Mutating a minibinder against a KaiC-like protein

The binder covers a mostly helical surface on a KaiC-like domain-containing protein from Methanomicrobiales. Two target helices and their adjoining loops present a mixture of hydrophobic, polar and charged side chains. The binder, a three-helix protein of 65 residues, meets them with its second and third helices.

Target sequence: MAFPLPELKEDEIYLVVASASNIRNKNIELIKELLAKDYYVLVITTNQPYDILKKNYEKEGIAMEKIFVVDTVTKYAMGHDHEPVKNCRFVNNPADLTGIGIAVTESLSELQGKKVSLLLDSVNSMLIYITSHHITKFVHFISNKLRLMNFSGIFLVVEKGLDPDVLTQLITFVDEVIDVDKIPKDET

Starting binder sequence: PSRMQRAIAAKIAELKASPEDSEAKRQFIALLEDLLSRLENGTDDPRYIEKLGQLLIDLVEFFRQ

Computed backbone of the complex, before any changes:
């Protein structure tokens, strides 16, 4: 039996903890659950270029019309600009917090008034490129903006690959921690 | 000028007065100048452009600290 996600509240921030073997499936599961609940989803990807993400979502039957993407991978990986995509903003590289911030800001402004969740996939991937101090400050800033806009947010992480100090800071920023490997069967 | 137009103009002036010269600073100035022009011309959806202005000012302040 697939374990369900808990009820997602509109203005809450979640830290979703997965194993390395499960994290890719958790992205897809989260998108499906959010779309089933009529969310628009803003995906920040630091580990999959847009073309791959789109292909994987479509393979899983996910309609792309309510999915907005901030892509930090494609330009860096290809060394040139991608052709324009309506619901995707391309940022120069995963270390470009200024560019990511601008792309997120523009996307959130477009989504104003809609039921929105931001999915950061993943905090672990950002640590390859950016110091933990800069990431935790940035994530905290974004989480506060989401709350003020009555949006929700999901920060997806793999615990084993994460500095314990970063994990502790993220836990203090969020409203609920969901450890998908530790959800008891009896909990309802 | 509106409150938002004045706030953006003030932020541009603050950035230009800063002695630091960085790619981020130049990028924010260009973005804010474009935004100010769009607000003055009134061609955008008012809800969108007003919200964008509010969030961009906050983003600039985040990176200045």
């Amino acid at each position: 039996m697939a374990f369900p996600l808990p009820e997602l509240k509109e203005d809450e921030i979640y830290l979703v903890v997965a194993s390395a073997s499960n994290i890719r499936n958790k992205n897809i599961e989260l998108i499906k659950e959010l779309l089933a609940k009529d969310y628009y989803v803003l995906v920040i990807t630091t580990n999959q270029p847009y073309d791959i993400l789109k292909k994987n979502y479509e393979k899983e039957g996910i309609a792309m019309e309510k999915i907005f993407v901030v892509d930090t991978v494609t330009k860096y990986a290809m060394g040139h600009d991608h052709e324009p995509v309506k619901n995707c903003r391309f940022v120069n590289n995963p270390a470009d917090l200024t560019g990511i911030g601008i792309a997120v800001t523009e996307s959130l402004s477009e989504l104003q008034g809609k039921k929105v969740s931001l999915l950061l996939d993943s905090v672990n991937s950002m640590l390859i490129y950016i110091t933990s101090h800069h990431i935790t400050k940035f994530v905290h800033f974004i989480s506060n903006k989401l709350r003020l806009m009555n949006f929700s947010g999901i920060f997806l992480v793999v615990e084993k690959g994460l500095d314990p100090d970063v994990l502790t800071q993220l836990i203090t920023f969020v409203d609920e921690v969901i450890d998908v490997d530790k959800i008891p069967k009896d909990e309802t | 000028p509106s409150r938002m137009q004045r706030a953006i103009a003030a932020k541009i002036a603050e950035l230009k007065a800063s002695p630091e010269d960085s790619e981020a600073k130049r990028q924010f100035i260009a973005l804010l100048e474009d935004l100010l022009s769009r607000l003055e011309n009134g061609t955008d959806d008012p809800r969108y452009i007003e919200k964008l202005g509010q969030l961009l000012i906050d983003l600039v302040e985040f990176f200045r600290q």

All structures and effects on binding are computed, not measured, and reflect how a structure prediction model judges the interface. Each trial mutates the working design, the best binder so far, and is compared with it.

Q: What does Leu52Ala do in the binder's third helix?

A: It sharply reduces predicted binding. Leucine rests against target Glu106 and Ser109, whereas the alanine variant cannot be placed reliably on the target. A lone methyl group probably leaves too much space unfilled.

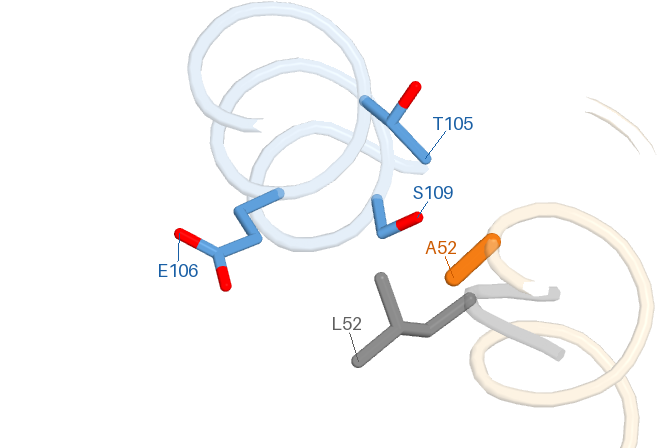
Leu52Ala, with the old side chain in gray, the new one in orange, and target Thr105, Glu106 and Ser109 in blue. Each close-up shows one of several predicted models, with close polar atoms joined by dashes; a bond that most other predictions lack is treated as absent in the text.

Q: How does Tyr48Gln, a turn earlier in that helix, fare?

A: It ranks far worse. Tyrosine lies against target Ser109 and Glu110, while glutamine meets target Gln112 instead. Elsewhere, binder Arg38 gains a hydrogen bond to target Ser109 and binder Leu55 reaches target Phe141, but binder Leu59 loses target Ile102. The new contacts apparently cannot make up for the missing ring.

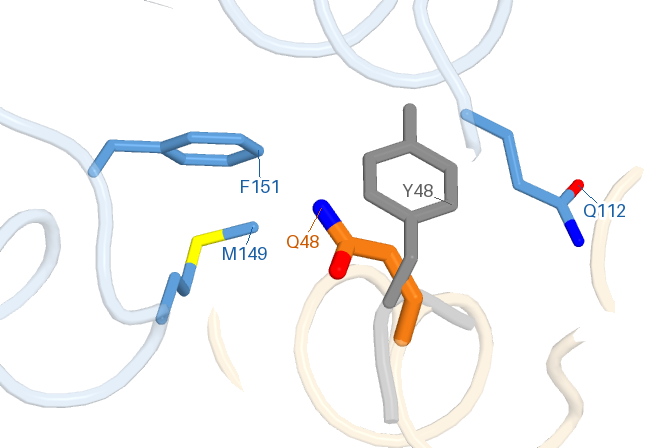
Tyr48Gln near target Gln112, Met149 and Phe151, with the old binder overlaid on the new pose.

Q: What follows from Asp58Tyr in the third helix?

A: The mutation is predicted to be strongly deleterious. Aspartate touches target Phe141 and forms a salt bridge with target Lys145. Uncharged, bulky tyrosine cannot keep that bridge, which may be why the variant has no dependable modelled fit.

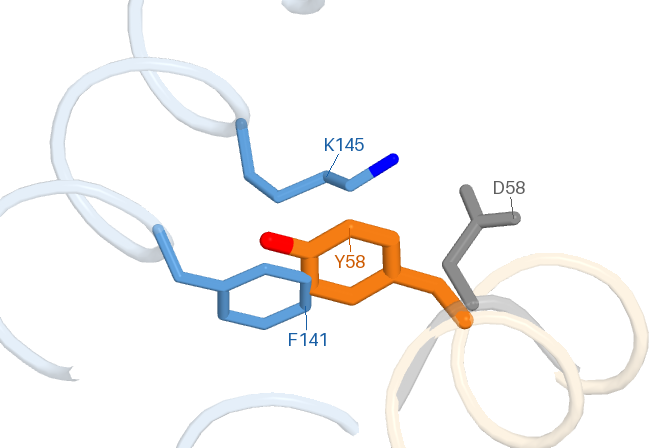
Asp58Tyr beside target Phe141 and Lys145, with the variant overlaid on the earlier pose.

Q: And Lys51Ser, also in the third helix?

A: Predicted binding is greatly reduced. Lysine stretches along target Ser109, Gln112 and Met149. Serine is probably too short to span them, and the binder's placement becomes uncertain.

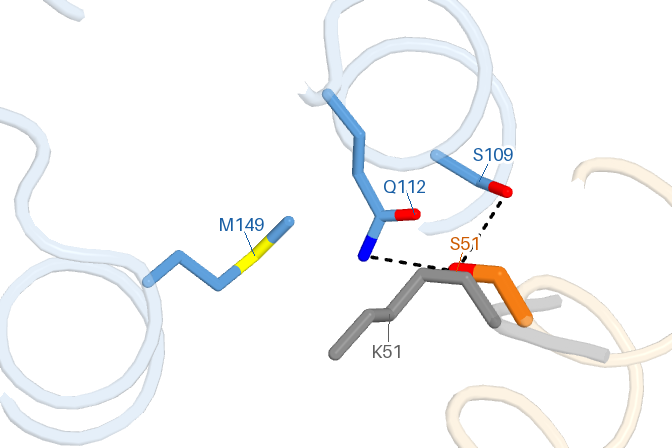
Lys51Ser with target Ser109, Gln112 and Met149.

Q: What does Gln27Arg do in the second helix?

A: It ranks better and enters the working design. Arginine keeps glutamine's contact with target Ile102 and adds a salt bridge to target Glu106. A long side chain with a positive tip seems well suited to this pairing of hydrophobic and acidic neighbors. Binder Lys51 also gains a hydrogen bond to the backbone of target Leu148.

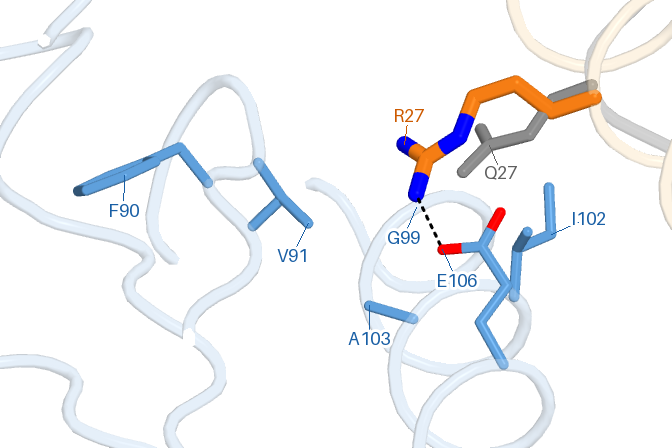
Gln27Arg near target Ile102 and Glu106, with the old binder overlaid on the new pose.

Q: How does Leu55Phe in the third helix compare?

A: Predicted binding is essentially unchanged, so leucine stays. Leucine contacts target Thr105 and Lys145, while the larger ring meets target Phe141, Ile142, Lys145 and Met149. The contacts do not explain why this broader hydrophobic coverage brings no gain.

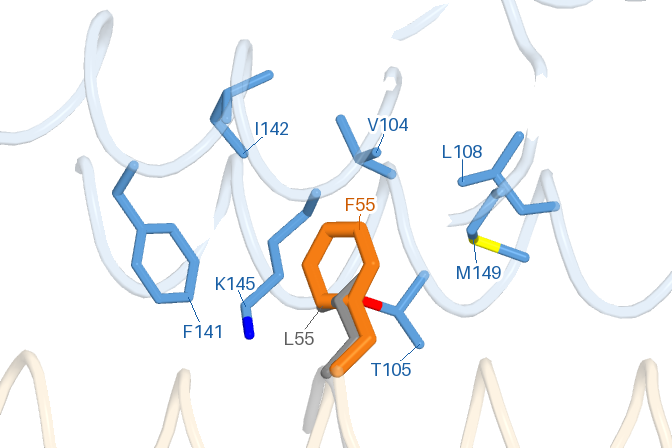
Leu55Phe among target Thr105, Phe141, Ile142, Lys145 and Met149.

Q: What about Asp44Gly, in the loop before the third helix?

A: It is predicted to be neutral and is not adopted. Either residue only grazes target Gln112, so the side chain appears to contribute little here.

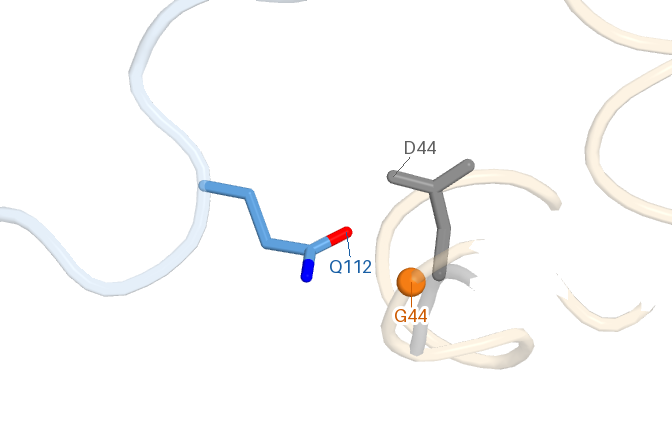
Asp44Gly beside target Gln112.

Q: What happens with Tyr48Thr?

A: The variant ranks far worse. In the working design, tyrosine now hydrogen-bonds to the backbone of target Leu108 and nestles among that residue and target Leu111, Gln112, Met149 and Phe151. With threonine, no reliable complex emerges. As with glutamine, the likely problem is the loss of a broad ring that holds a hydroxyl far from the helix.

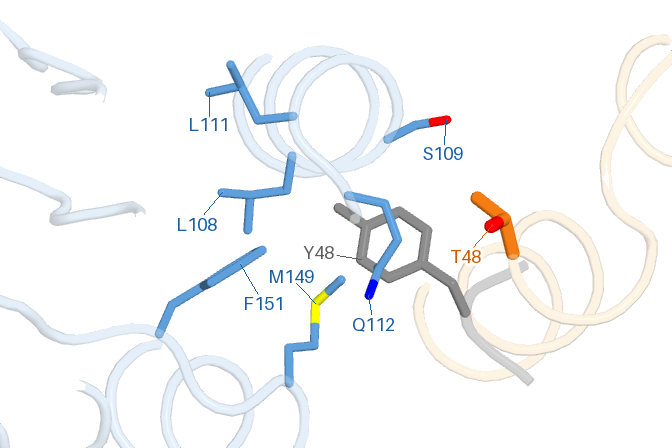
Tyr48Thr with target Leu108, Leu111, Gln112, Met149 and Phe151.

Q: What do Lys51Ile, Asp58Asn and Leu59Tyr do together in the third helix?

A: They are predicted to diminish binding severely, and the binder's position is left in doubt. Isoleucine cannot make lysine's hydrogen bond to the target Leu148 backbone, and asparagine lacks the charge to pair with target Lys145. Tyrosine may crowd the spot where leucine fits against target Gly101, Ile102 and Phe141. The blame cannot be assigned to any one mutation.

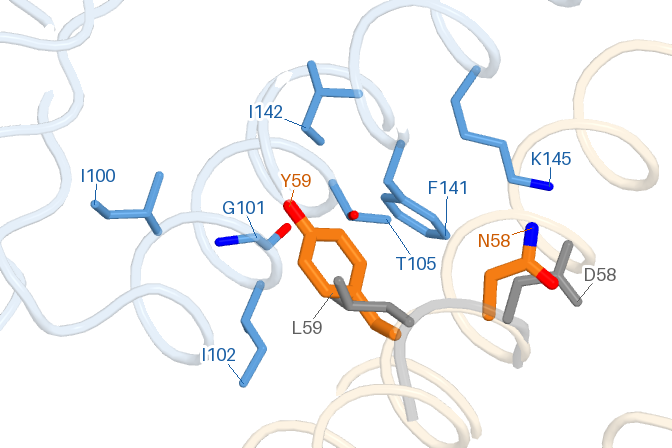
Leu59Tyr and Asp58Asn near target Gly101, Ile102, Phe141 and Lys145, with the variant overlaid on the earlier pose.

Q: How does Phe63Ser, at the end of the third helix, fare?

A: Predicted binding is improved, and the mutation joins Gln27Arg in the working design. Phenylalanine contacts target Leu97, Thr98 and Phe138, whereas serine retains only Thr98. A small polar residue may sit more easily at this edge, but the contacts alone do not account for the gain.

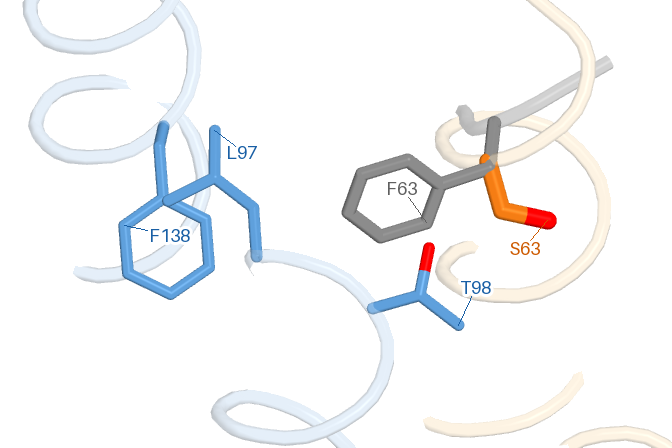
Phe63Ser with target Leu97, Thr98 and Phe138.

Q: What is the effect of Ser2Thr, near the binder's amino terminus?

A: It ranks about the same and is set aside. Neither residue makes lasting contact with the target, consistent with a mild substitution away from the interface.

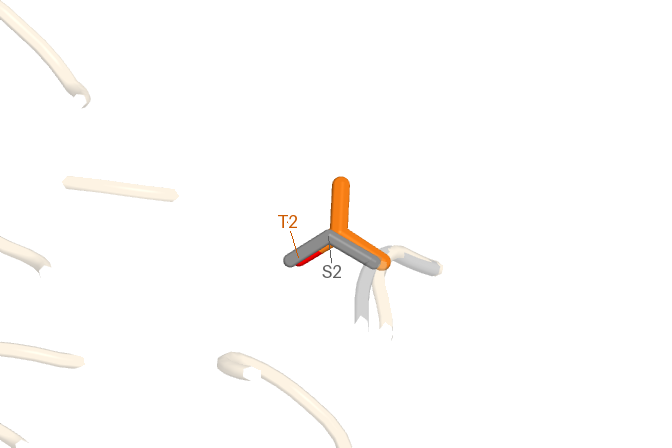
Ser2Thr, with no target residue close enough to be drawn.

Q: What comes of combining Ala24Leu and Arg27Asp in the second helix with Leu52Thr in the third?

A: The set is predicted to be highly deleterious, and no trustworthy pose results. Binder Ala24 only brushes target Thr98 and Ile102, and leucine adds bulk there. Aspartate replaces arginine's salt bridge to target Glu106 with a potentially repulsive charge. Threonine is shorter and more polar than the leucine that now lies against target Leu108, Ser109 and Met149. Any of these could contribute.

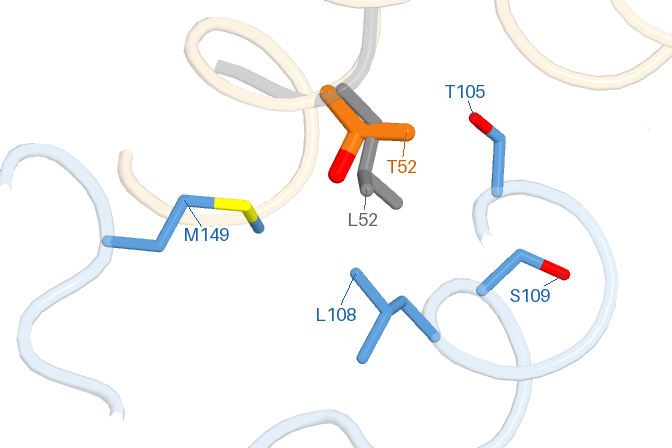
Leu52Thr near target Thr105, Leu108, Ser109 and Met149, with the variant overlaid on the earlier pose.

Q: What comes of combining Asp44Gly in the loop with Leu55Phe and Leu56Val in the third helix?

A: The set is predicted to boost binding, and all three pass into the working design. Glycine gives up a hydrogen bond that aspartate now makes to target Gln112. Phenylalanine keeps leucine's contacts with target Thr105 and Lys145 and adds target Leu108, Phe141, Ile142 and Met149. Valine, like the leucine it replaces, touches target Thr105. Fuller hydrophobic packing may help, but Asp44Gly and Leu55Phe are each neutral in an earlier design and Leu56Val is untested alone, so the credit belongs to the combination.

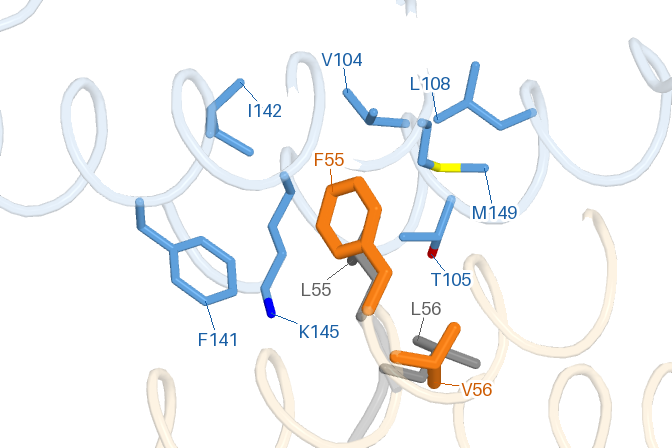
Leu55Phe and Leu56Val among target Thr105, Leu108, Phe141, Ile142, Lys145 and Met149.

Q: How does Lys51Leu compare?

A: It ranks worse. Leucine preserves contact with target Met149 but loses the hydrogen bond to the target Leu148 backbone, a plausible cost. Elsewhere, binder Arg27, Phe28 and Tyr48 lose their contacts with target Ile102, Thr98 and Met149, respectively. Binder Glu23 gains a salt bridge to target Lys75, while binder Arg27 hydrogen-bonds to the target Phe90 backbone and comes close to the like charge of that lysine.

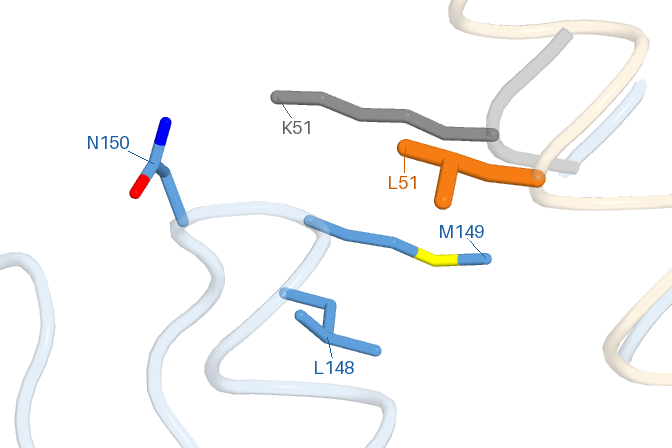
Lys51Leu beside target Leu148, Met149 and Asn150.

Q: And Lys51Phe?

A: Predicted binding is reduced, so lysine remains. The ring only skims target Leu148 and offers its backbone no hydrogen bond, while binder Phe55 loses touch with target Thr105 and Leu108. Taken with serine and leucine, this suggests that the position needs both reach and a polar tip.

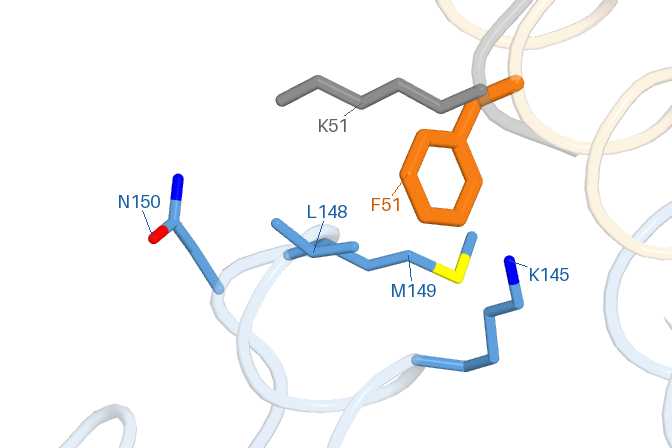
Lys51Phe with target Lys145, Leu148, Met149 and Asn150.

Q: What does Ala7Glu do in the first helix?

A: It leaves predicted binding about the same and is not kept. Neither residue engages the target consistently, so the added charge presumably has no partner there.

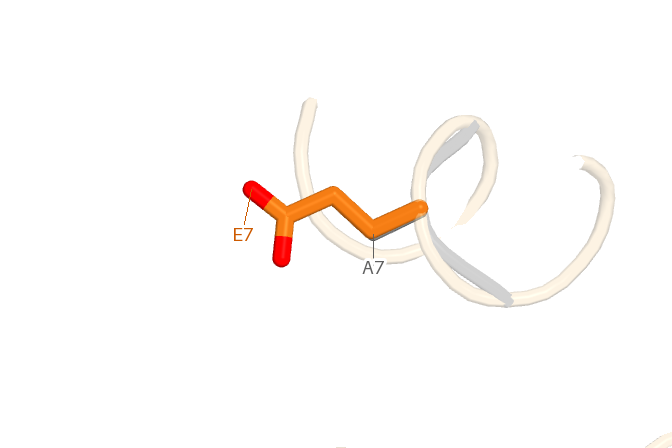
Ala7Glu, with no target residue near enough to appear.

Q: How does Phe28Arg in the second helix fare alongside Leu52Met and Phe62Tyr in the third?

A: The variant ranks far worse, and the working design stands. Arginine keeps contact with target Ile102 but loses Thr98, and tyrosine keeps target Phe138 and Phe141 but loses Lys137. Methionine touches the same target residues as leucine. Binder Phe55 also parts from target Leu108, and binder Ser63 from target Thr98. Added polarity at two hydrophobic positions may be responsible, though no mutation is isolated.

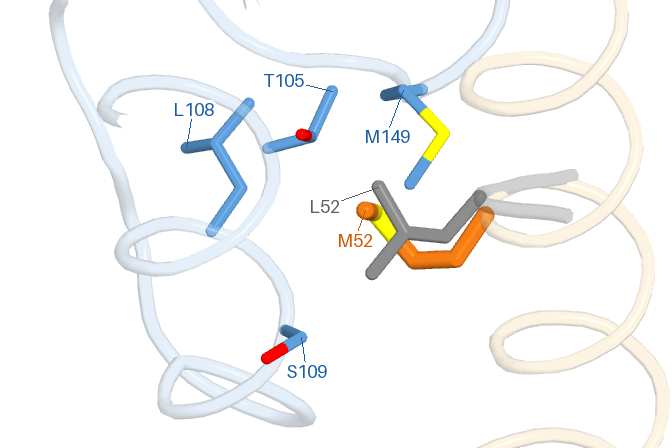
Leu52Met with target Thr105, Leu108, Ser109 and Met149.

The best design overall carries Gln27Arg, Asp44Gly, Leu55Phe, Leu56Val and Phe63Ser. It ranks far better than the start, and its interface is predicted with confidence.

Final binder sequence: PSRMQRAIAAKIAELKASPEDSEAKRRFIALLEDLLSRLENGTGDPRYIEKLGQFVIDLVEFSRQ

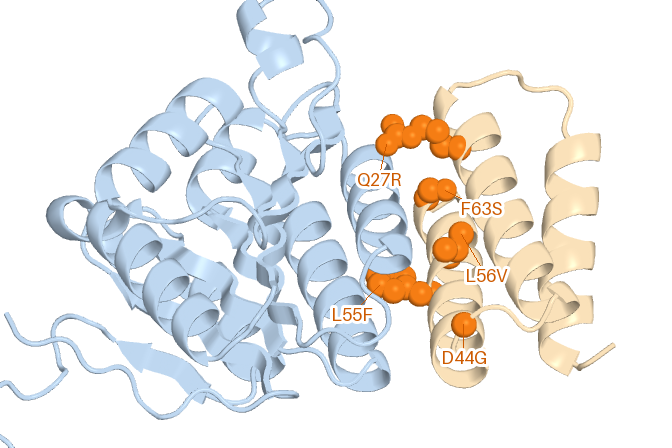
The whole final complex, with the target in pale blue, the binder in pale orange and side chains that differ from the start as orange spheres.

The predictions favor a hydrophobic center on the binder's third helix. Binder Leu52 and Phe55 cover target Thr105, Leu108 and Met149, although the advantage of Phe55 appears only in a design that also has Gly44 and Val56. Binder Phe28, Leu59 and Phe62 extend this packing over target Ile102, Phe138 and Phe141, but replacements there are tested only in combinations.

Around that center, the predictions favor polar groups with specific partners: binder Arg27 for target Glu106, binder Asp58 for target Lys145, and the aromatic Tyr48 and long Lys51 of the binder for the target backbone at Leu108 and Leu148. Small serine is preferred to phenylalanine at binder position 63, while the mutations tried at positions 2 and 7 make little difference. The predictions argue against shrinking binder Leu52, removing the ring of Tyr48, giving up either salt bridge, or exchanging Lys51 for a short or purely hydrophobic side chain.